# Fitting an antibody Fv to a heavy-metal-associated domain

The starting design is an antibody Fv that lies across a helix and the neighbouring strands of its target, an HMA domain-containing protein from Pentapetalae. All structures and outcomes here come from computation, not from measurements of binding.

Target sequence: MANVVELKVGLHCDECIKKILRAIKKIEDIETYDIDKQLSKVTVTGNVTTEEVIKVIHKVGKQASNWGQQEPSADNCYSYSV

Starting design: VH: QVQLTESGPGLVAPSQSLSITCTVSGFSLAISLMHWVRQPPGKGLEWLVVIDFDGDTAYNSALKSRLSISKDNSKSQVFLKMNSLQTDDTAMYYCARGHPMDYWGQGTTLTVSS VL: DIELTQSPATLSVTPGDSVSLSCRASQSVGILLHWYQQKSHESPRLLIKYASMRESGIPSRFSGSGSGTDFTLSINSVETEDFGMYFCQQAKGFPYTFGGGTKLEIK

Computed backbone of the complex, before any changes:
């Protein structure tokens, strides 16, 4: 069963976004993924559920919610080398 | 605004190499997935290669021995190199962004002729 | 490679007609099938993503349906600006492939 999972995620800097993308890329049964920083949108396709993808994003320290009228909490992108 | 602009040599002799550059603006290349797609005159579209945010690549296997993709995130540029050009490599070459390909450049024409 | 077969090759219509364009895949692509429009001397433009989802800014007269191997792009009440080429593209497996296209032309 293929699903399109669309999420709203606070996307503030490239390093935080890369952490999210690497975590998504590791999900078994993923087919494609895409990110739109301007829309704060993450799209994932595959044999995955919205809950699974949200959990993966939470594990890297970011909040996510279903795409639509719901707005995620503001998150900060962290740099460890400043 | 998102923009993609291809630039290349235009005319190249057979057996030579091609280098085409896609310059992007309005988004960060460092978090994006980028494709090269070509279209011979009067014909359909042929996908060539993709590079993801992390630099991992996948090539059209029919052309893999002759193709190379790379990018420079700091310059917002994606590069396509193709060796051993033949006349049937004559085409419009496009760069495109994402899954699906939601933004395309206007293309650059390559003519391979002696 | 996953082969996409589009039919008909050419579709001649009068503005106001409603039409359907077919795309068939040689093996299942699930919903990873996208539709693009290409007008003369222009780059492709994304119309429909994931078989049925209209891209932002695309008029509501465009719709997509199907899953697996059989897909349809529908245009309800064709307008003069709609004439051109339509391509389907699969993103299920490498190499990504495009169909041969359907030319929508004025009768």
């Amino acid at each position: 069963m293929a699903n399109v999972v669309e999420l709203k995620v606070g996307l503030h800097c490239d390093e935080c976004i890369k952490k999210i993308l690497r975590a998504i890329k590791k999900i078994e049964d993923i087919e494609t993924y895409d990110i739109d920083k301007q829309l704060s949108k993450v799209t994932v396709t595959g044999n995955v559920t919205t809950e699974e993808v949200i959990k993966v994003i939470h594990k890297v320290g970011k909040q996510a919610s279903n795409w639509g009228q719901q707005e995620p909490s503001a998150d900060n992108c962290y740099s460890y080398s400043v | 605004q998102v923009q993609l602009t291809e630039s290349g040599p235009g005319l190249v002799a057979p057996s030579q190499s091609l280098s085409i550059t896609c310059t992007v603006s309005g988004f960060s290349l460092a978090i994006s997935l980028m494709h090269w797609v070509r279209q011979p005159p009067g014909k359909g579209l042929e996908w060539l290669v993709v590079i993801d945010f992390d630099g991992d690549t996948a090539y059209n296997s029919a052309l893999k021995s002759r193709l190379s993709i790379s990018k420079d995130n700091s310059k917002s540029q994606v590069f396509l190199k193709m060796n051993s050009l033949q006349t049937d490599d004559t085409a419009m070459y496009y760069c495109a962004r994402g899954h699906p390909m939601d933004y395309w450049g206007q293309g650059t024409t390559l003519t391979v002729s002696s | 490679d996953i082969e996409l077969t589009q039919s008909p090759a050419t579709l001649s219509v009068t503005p106001g007609d409603s039409v359907s364009l077919s795309c068939r895949a040689s093996q299942s692509v699930g919903i990873l099938l996208h539709w693009y429009q290409q007008k003369s001397h222009e780059s492709p433009r994304l119309l429909i993503k994931y078989a049925s989802m209209r891209e932002s800014g695309i008029p509501s007269r465009f719709s997509g349906s199907g899953s697996g191997t059989d897909f349809t792009l529908s245009i309800n009440s064709v307008e003069t600006e709609d004439f051109g080429m339509y391509f389907c593209q699969q993103a299920k497996g490498f190499p990504y492939t495009f169909g041969g296209g359907t030319k929508l032309e004025i009768k």

Binder residues are marked HC (heavy chain) or LC (light chain), and unmarked residues belong to the target. Numbering is sequential along each chain.

On the helix, HC Ser28 hydrogen-bonds to Asp14, HC Ile31 rests against Asp14 and Ile17, and HC Phe53 covers Lys18, Leu21, Arg22, Lys25 and the nearby strand's Tyr33. HC Asp52 and HC Asp56 form salt bridges with Lys25. On the strands, HC His99 meets Thr32, LC Ile31 meets Val4, LC Leu32 lies against Glu31 and Thr45, and LC Tyr50 spans Val4, Thr43 and Thr45. LC Lys92 pairs with Glu31. This design begins as the current lead.

## The helix and its flanking strands

Is a first trial of HC Ala30 to Trp and HC Ile31 to Glu an upgrade? No, it is a large predicted downgrade. HC Ala30 only grazes Asp14 and Lys18, while HC Ile31 sits against Asp14 and Ile17. The variant cannot be placed reliably, so its contacts are unknown. Tryptophan may be too bulky, or Asp14 may repel the glutamate.

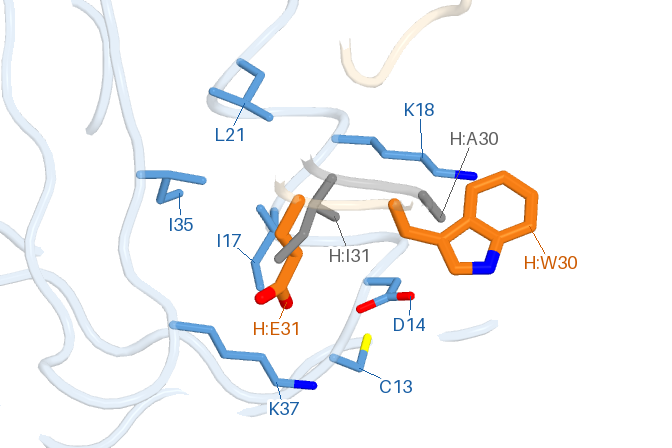
HC Ala30 to Trp and HC Ile31 to Glu, overlaid on the earlier pose near Asp14, Ile17 and Lys18, with old side chains gray, new ones orange and target residues blue. Only one of the repeated predictions is pictured each time, with dashes for its possible hydrogen bonds; the description keeps to bonds found in a majority of the models.

HC Phe53 to Met, HC Arg97 to Glu and LC Ile31 to Pro: keep or toss? Toss; predicted binding falls sharply. Again no dependable pose emerges. The replacements remove a ring from the helix, put a rigid proline at the Val4 contact and reverse the charge of HC Arg97, which has no lasting target contact. Any could be responsible.

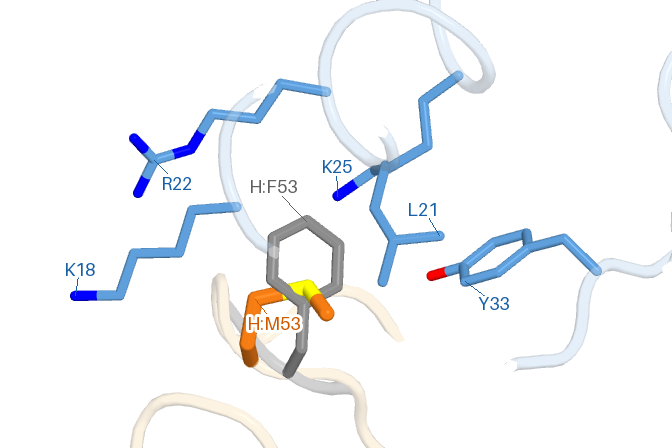
HC Phe53 to Met beside Lys18, Leu21, Arg22, Lys25 and Tyr33.

Should we worry that HC Asp56 to Ser, HC His99 to Asn and LC Met53 to Arg might wreck binding? No, they are predicted to enhance it, and all three enter the current lead. LC Met53 only brushes Glu6, whereas arginine forms a salt bridge with it and lies against Val4. HC Ser56 holds Lys25 by a hydrogen bond, and HC Asp54 picks up a salt bridge there. These gains plausibly outweigh a lighter touch on Thr32 from HC Asn99 and the loss of HC Phe53's packing on Lys25 and Tyr33.

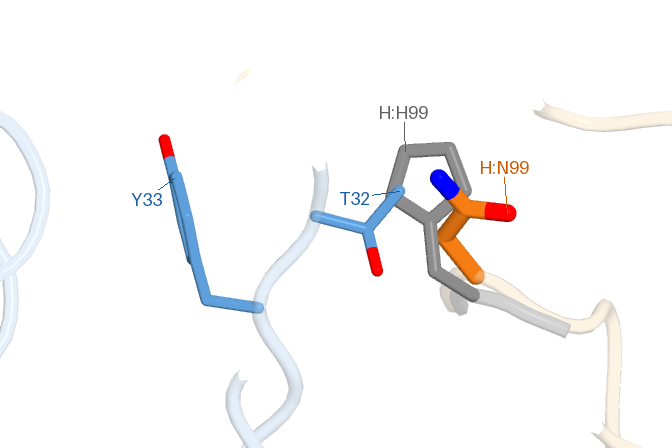
HC His99 to Asn beside Thr32 and Tyr33.

## The sheet face and the loops around it

Is binding better after HC Ser28 to Pro, HC Gly98 to Pro and LC Arg53 to Lys? It is predicted to be much worse. HC Pro28 lacks the hydroxyl of serine and loses the hydrogen bond to Asp14. LC Lys53 keeps the Glu6 bridge but leaves Val4, and LC Tyr50 slips off both threonines. HC Pro98 skims Asp34 as glycine does, though it may strain the loop. New heavy-chain packing on Lys18 and Tyr33 evidently fails to compensate.

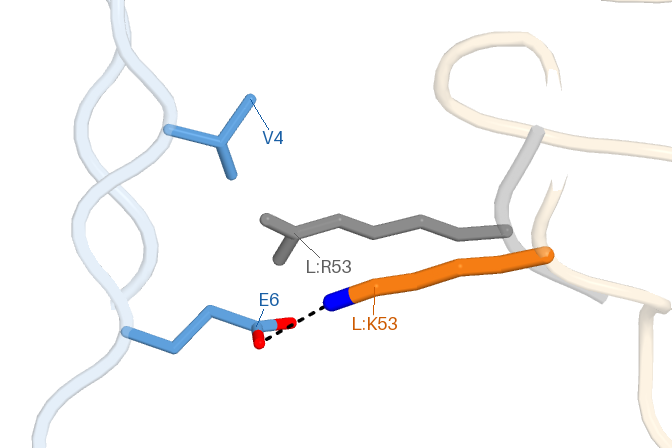
LC Arg53 to Lys beside Val4 and Glu6.

Do HC Ala30 to Asp, HC Gly98 to Met and LC Tyr50 to Leu upgrade the current lead? No, the predicted downgrade is steep. HC Asp30 gains packing on Lys18, and HC Met98 lightly touches Tyr33 through Ile35. However, LC Leu50 hardly reaches the three residues that tyrosine covers, and LC Arg53 leaves Val4 and nears the like-charged Lys41. A loosened grip on the sheet may contribute.

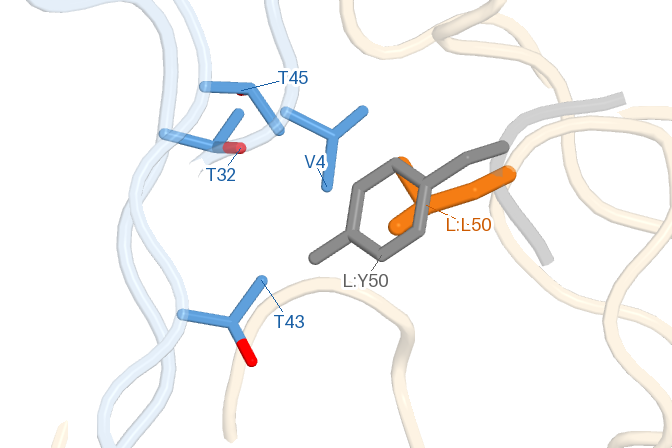
LC Tyr50 to Leu beside Val4, Thr43 and Thr45.

Keep or toss HC Ile31 to Val, HC Gly98 to Asn and LC Tyr50 to Phe? Toss; modelled binding worsens greatly. HC Val31 keeps its contacts and adds Lys18, HC Asn98 hydrogen-bonds to Asp34, and LC Phe50 covers the same residues as tyrosine. Although LC Leu32 loses its packing on Thr32, the contacts do not explain so large a drop.

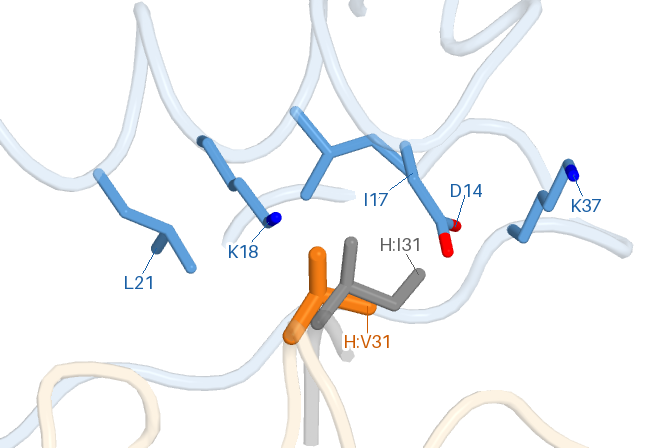
HC Ile31 to Val beside Asp14, Ile17 and Lys18.

## Around Lys25 and Tyr33

Is there reason to fear HC Phe53 to Ile with LC Ile31 to Val? Yes, binding is predicted to suffer badly. HC Ile53 keeps Leu21 but loses Arg22, and the shorter LC Val31 scarcely reaches Val4. The hydrogen bond from HC Ser56 to Lys25 also disappears, though HC Leu33 gains Tyr33. Both replacements shrink hydrophobic side chains, probably leaving gaps.

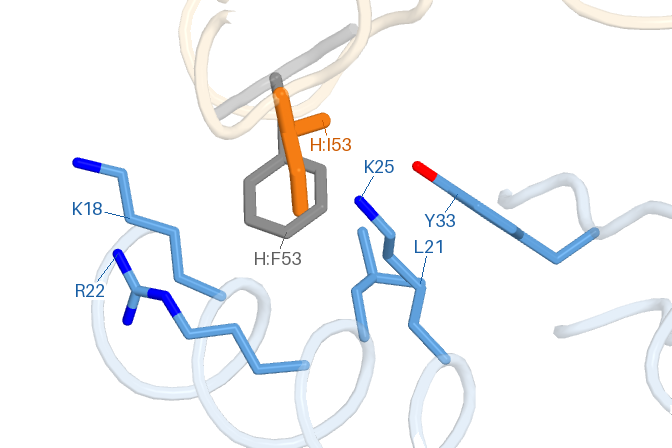
HC Phe53 to Ile beside Leu21, Arg22 and Lys25.

Does binding improve with HC Asp54 to Tyr and LC Leu32 to His? No, it is predicted to be far weaker, and the pose becomes uncertain. Tyrosine cannot supply aspartate's salt bridge to Lys25. Histidine, a polar ring, may fit poorly where leucine nestles among Glu31, Thr32 and Thr45.

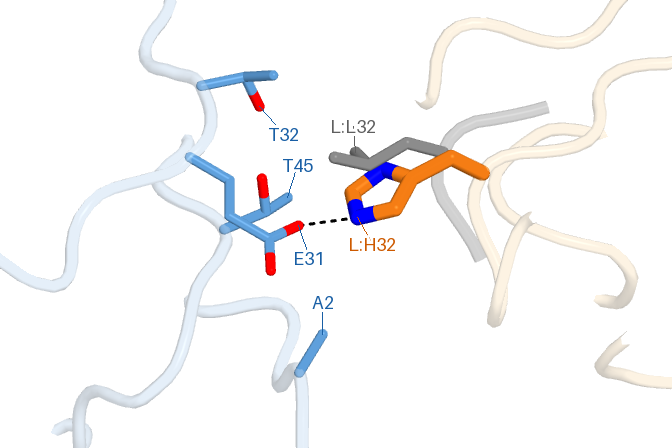
LC Leu32 to His beside Glu31, Thr32 and Thr45.

Is HC Leu33 to Met with HC Asp52 to Glu an upgrade? Yes, a predicted upgrade, and both join the current lead. HC Met33 packs against Tyr33, which leucine does not steadily reach. HC Glu52 preserves the Lys25 salt bridge and the Tyr33 hydrogen bond. HC Phe53 regains Tyr33 and HC Ile31 meets Lys37, while LC Ile31 loses Val4. The longer side chains seem to enclose Tyr33 better, though this trial cannot divide the credit.

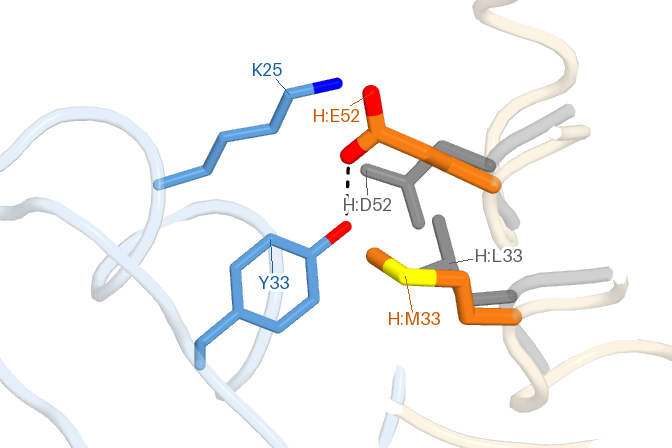
HC Leu33 to Met and HC Asp52 to Glu beside Lys25 and Tyr33.

HC Phe53 to Tyr, HC Arg97 to Gly and HC Gly98 to Ala: worth keeping? No; expected binding drops a long way. HC Tyr53 retains Leu21 and Tyr33 and trades packing on Arg22 for a hydrogen bond to its backbone. The other two replacements change no contacts. The cost may lie in the shape of CDR-H3, which holds both, but the contacts cannot show this.

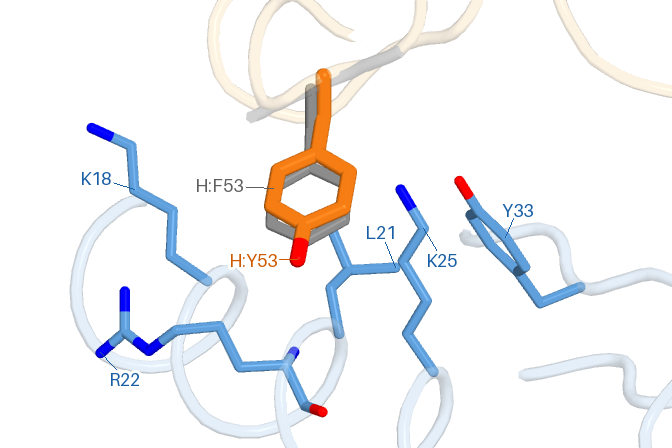
HC Phe53 to Tyr beside Leu21, Arg22 and Tyr33.

Might HC Phe53 to Tyr, HC Arg97 to Lys and LC Leu32 to Phe spoil binding? Yes, a severe loss is predicted. HC Tyr53 makes the same trade, HC Lys97 stays clear of the target, and LC Phe32 adds Ala2 to leucine's contacts. Nothing here clearly explains the loss. This trial and the previous one both alter HC Phe53 and HC Arg97, so neither position can be singled out.

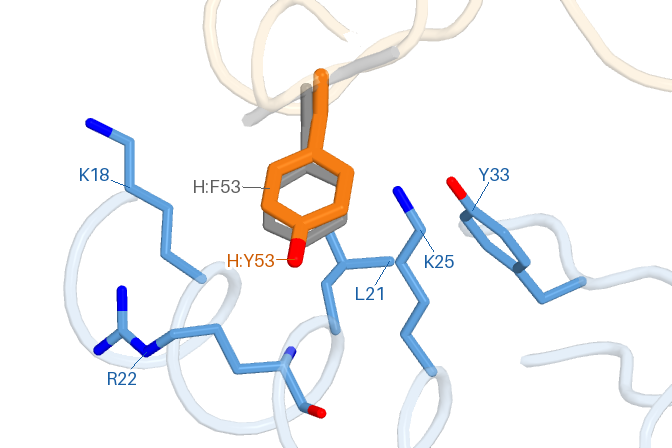
HC Phe53 to Tyr beside Leu21, Arg22, Lys25 and Tyr33.

## Along the strand from Glu31 to Ile35

Is binding better after HC Ile31 to Met and HC Gly98 to Tyr? No, it is predicted to be far worse, with no trustworthy pose. Methionine may fit less neatly than isoleucine among Asp14, Ile17 and Lys37. Every side chain tried in place of HC Gly98, beside Asp34, accompanies a large drop. This suggests the loop needs glycine's smallness or flexibility, although the position is never changed alone.

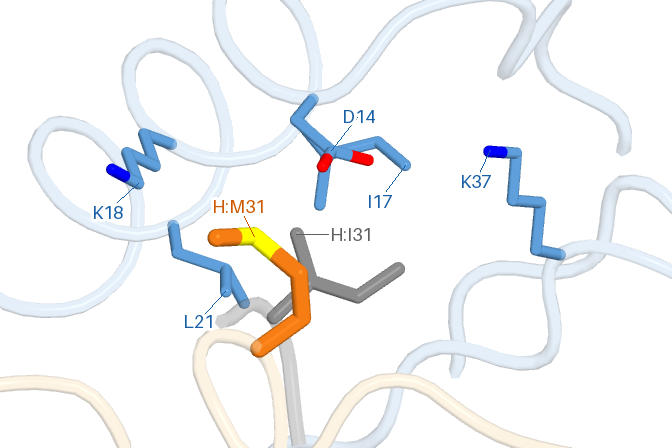
HC Ile31 to Met beside Asp14, Ile17 and Lys37.

Do HC Phe53 to Met, LC Leu32 to Trp and LC Tyr50 to Met amount to an upgrade? No, they are a major predicted downgrade, and the complex cannot be modelled with confidence. Flat rings on the helix and the sheet give way to flexible chains, while tryptophan may crowd leucine's spot beside Thr32 and Thr45.

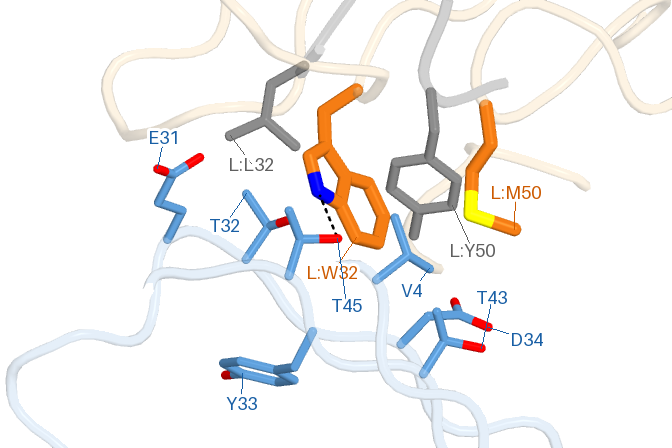
LC Leu32 to Trp and LC Tyr50 to Met beside Val4, Glu31, Thr32, Thr43 and Thr45.

Keep or toss HC Met33 to Ile, HC Gly55 to Asp and LC Gly93 to Ala? Either; predicted binding is about the same, so the current lead stands. HC Ile33 packs against Tyr33 as methionine does, suggesting that both serve. The other two positions have no lasting target contact before or after, and HC Phe53's added contact with Lys25 brings no evident benefit.

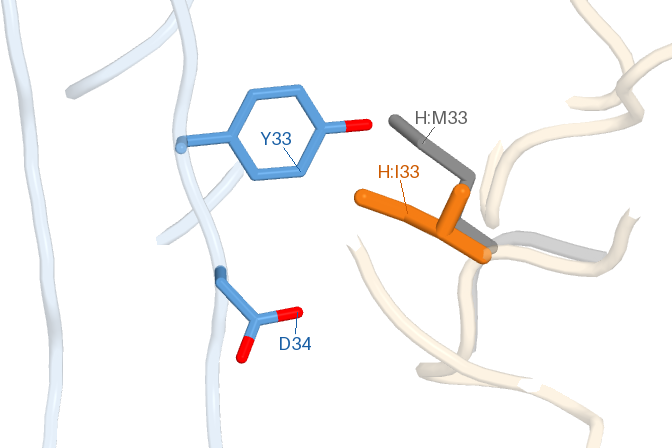
HC Met33 to Ile beside Tyr33 and Asp34.

Should HC Asn99 to Arg and LC Tyr50 to Lys concern us? Yes, binding is predicted to worsen greatly. HC Arg99 exchanges a backbone hydrogen bond to Asp34 for packing on Thr32 and a hydrogen bond to Tyr33's backbone. LC Lys50 keeps only Thr45, while HC Met33 loses Tyr33 and HC Ile31 loses Lys37. A slender, charged lysine is probably a poor substitute for a ring on this uncharged patch.

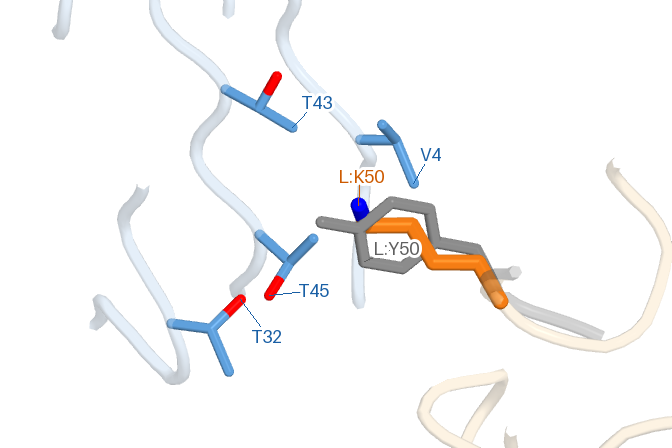
LC Tyr50 to Lys beside Val4, Thr43 and Thr45.

Is binding better after HC Ser32 to Tyr, HC Met34 to Ile and LC Gly93 to Ala? Better, yes, by prediction, and all three enter the current lead. HC Ser32 has no stable contact, but tyrosine lies against Ile35 and hydrogen-bonds to the backbone of Lys37. HC Ile31 shifts from Lys37 to Ile35, and LC Ile31 recovers Val4. HC Ile34 and LC Ala93 stay off the target, making the tyrosine the likeliest contributor, though it is not tested alone.

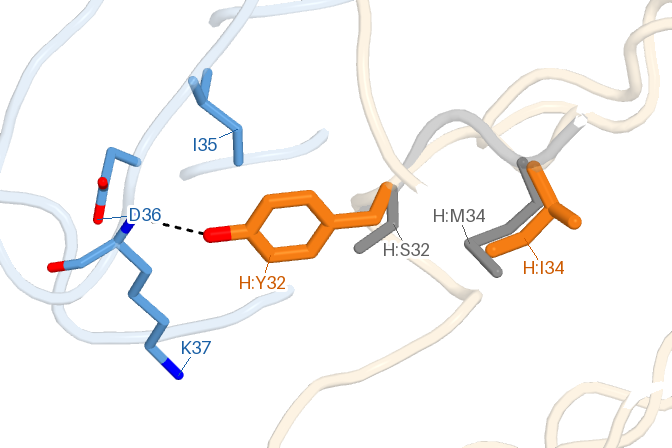
HC Ser32 to Tyr and HC Met34 to Ile near Ile35, Asp36 and Lys37.

## What the target asks of a binder

This lead is the best design overall, with a confidently modelled interface and far better predicted binding than the start. It carries HC Tyr32, Met33, Ile34, Glu52, Ser56 and Asn99, together with LC Arg53 and Ala93.

Final design: VH: QVQLTESGPGLVAPSQSLSITCTVSGFSLAIYMIHWVRQPPGKGLEWLVVIEFDGSTAYNSALKSRLSISKDNSKSQVFLKMNSLQTDDTAMYYCARGNPMDYWGQGTTLTVSS VL: DIELTQSPATLSVTPGDSVSLSCRASQSVGILLHWYQQKSHESPRLLIKYASRRESGIPSRFSGSGSGTDFTLSINSVETEDFGMYFCQQAKAFPYTFGGGTKLEIK

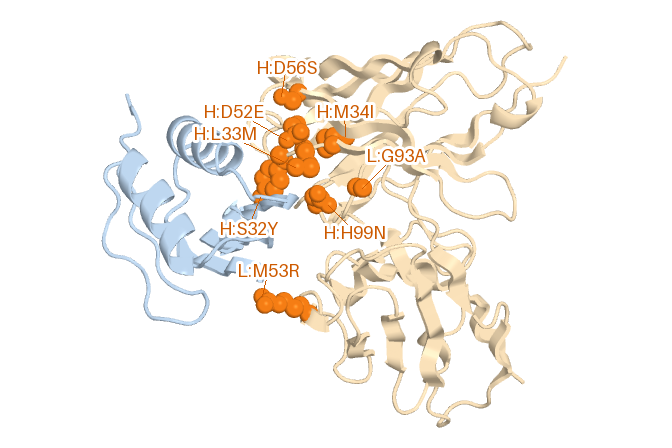
The whole final complex, with the target pale blue, the binder pale orange and side chains that differ from the start as orange spheres.

On the helix, the predictions favor HC Ser28 and HC Ile31 near Asp14, the plain ring of HC Phe53 over Leu21 and Arg22, and acidic HC Glu52 and HC Asp54 around Lys25, supported by HC Ser56. On the adjoining strand they favor methionine or isoleucine at HC 33 against Tyr33, HC Asn99 at Asp34, and HC Tyr32 reaching Ile35. Across the sheet they favor hydrophobic LC Ile31 and LC Leu32, aromatic LC Tyr50, and positive LC Arg53 and LC Lys92 opposite Glu6 and Glu31.

They argue against shrinking the hydrophobic contacts, putting rings at LC 32, or replacing HC Phe53, LC Tyr50, HC Arg97 or HC Gly98, even conservatively. Because every trial combines replacements, these preferences are inferences from recurring patterns, and an added contact alone does not guarantee better predicted binding.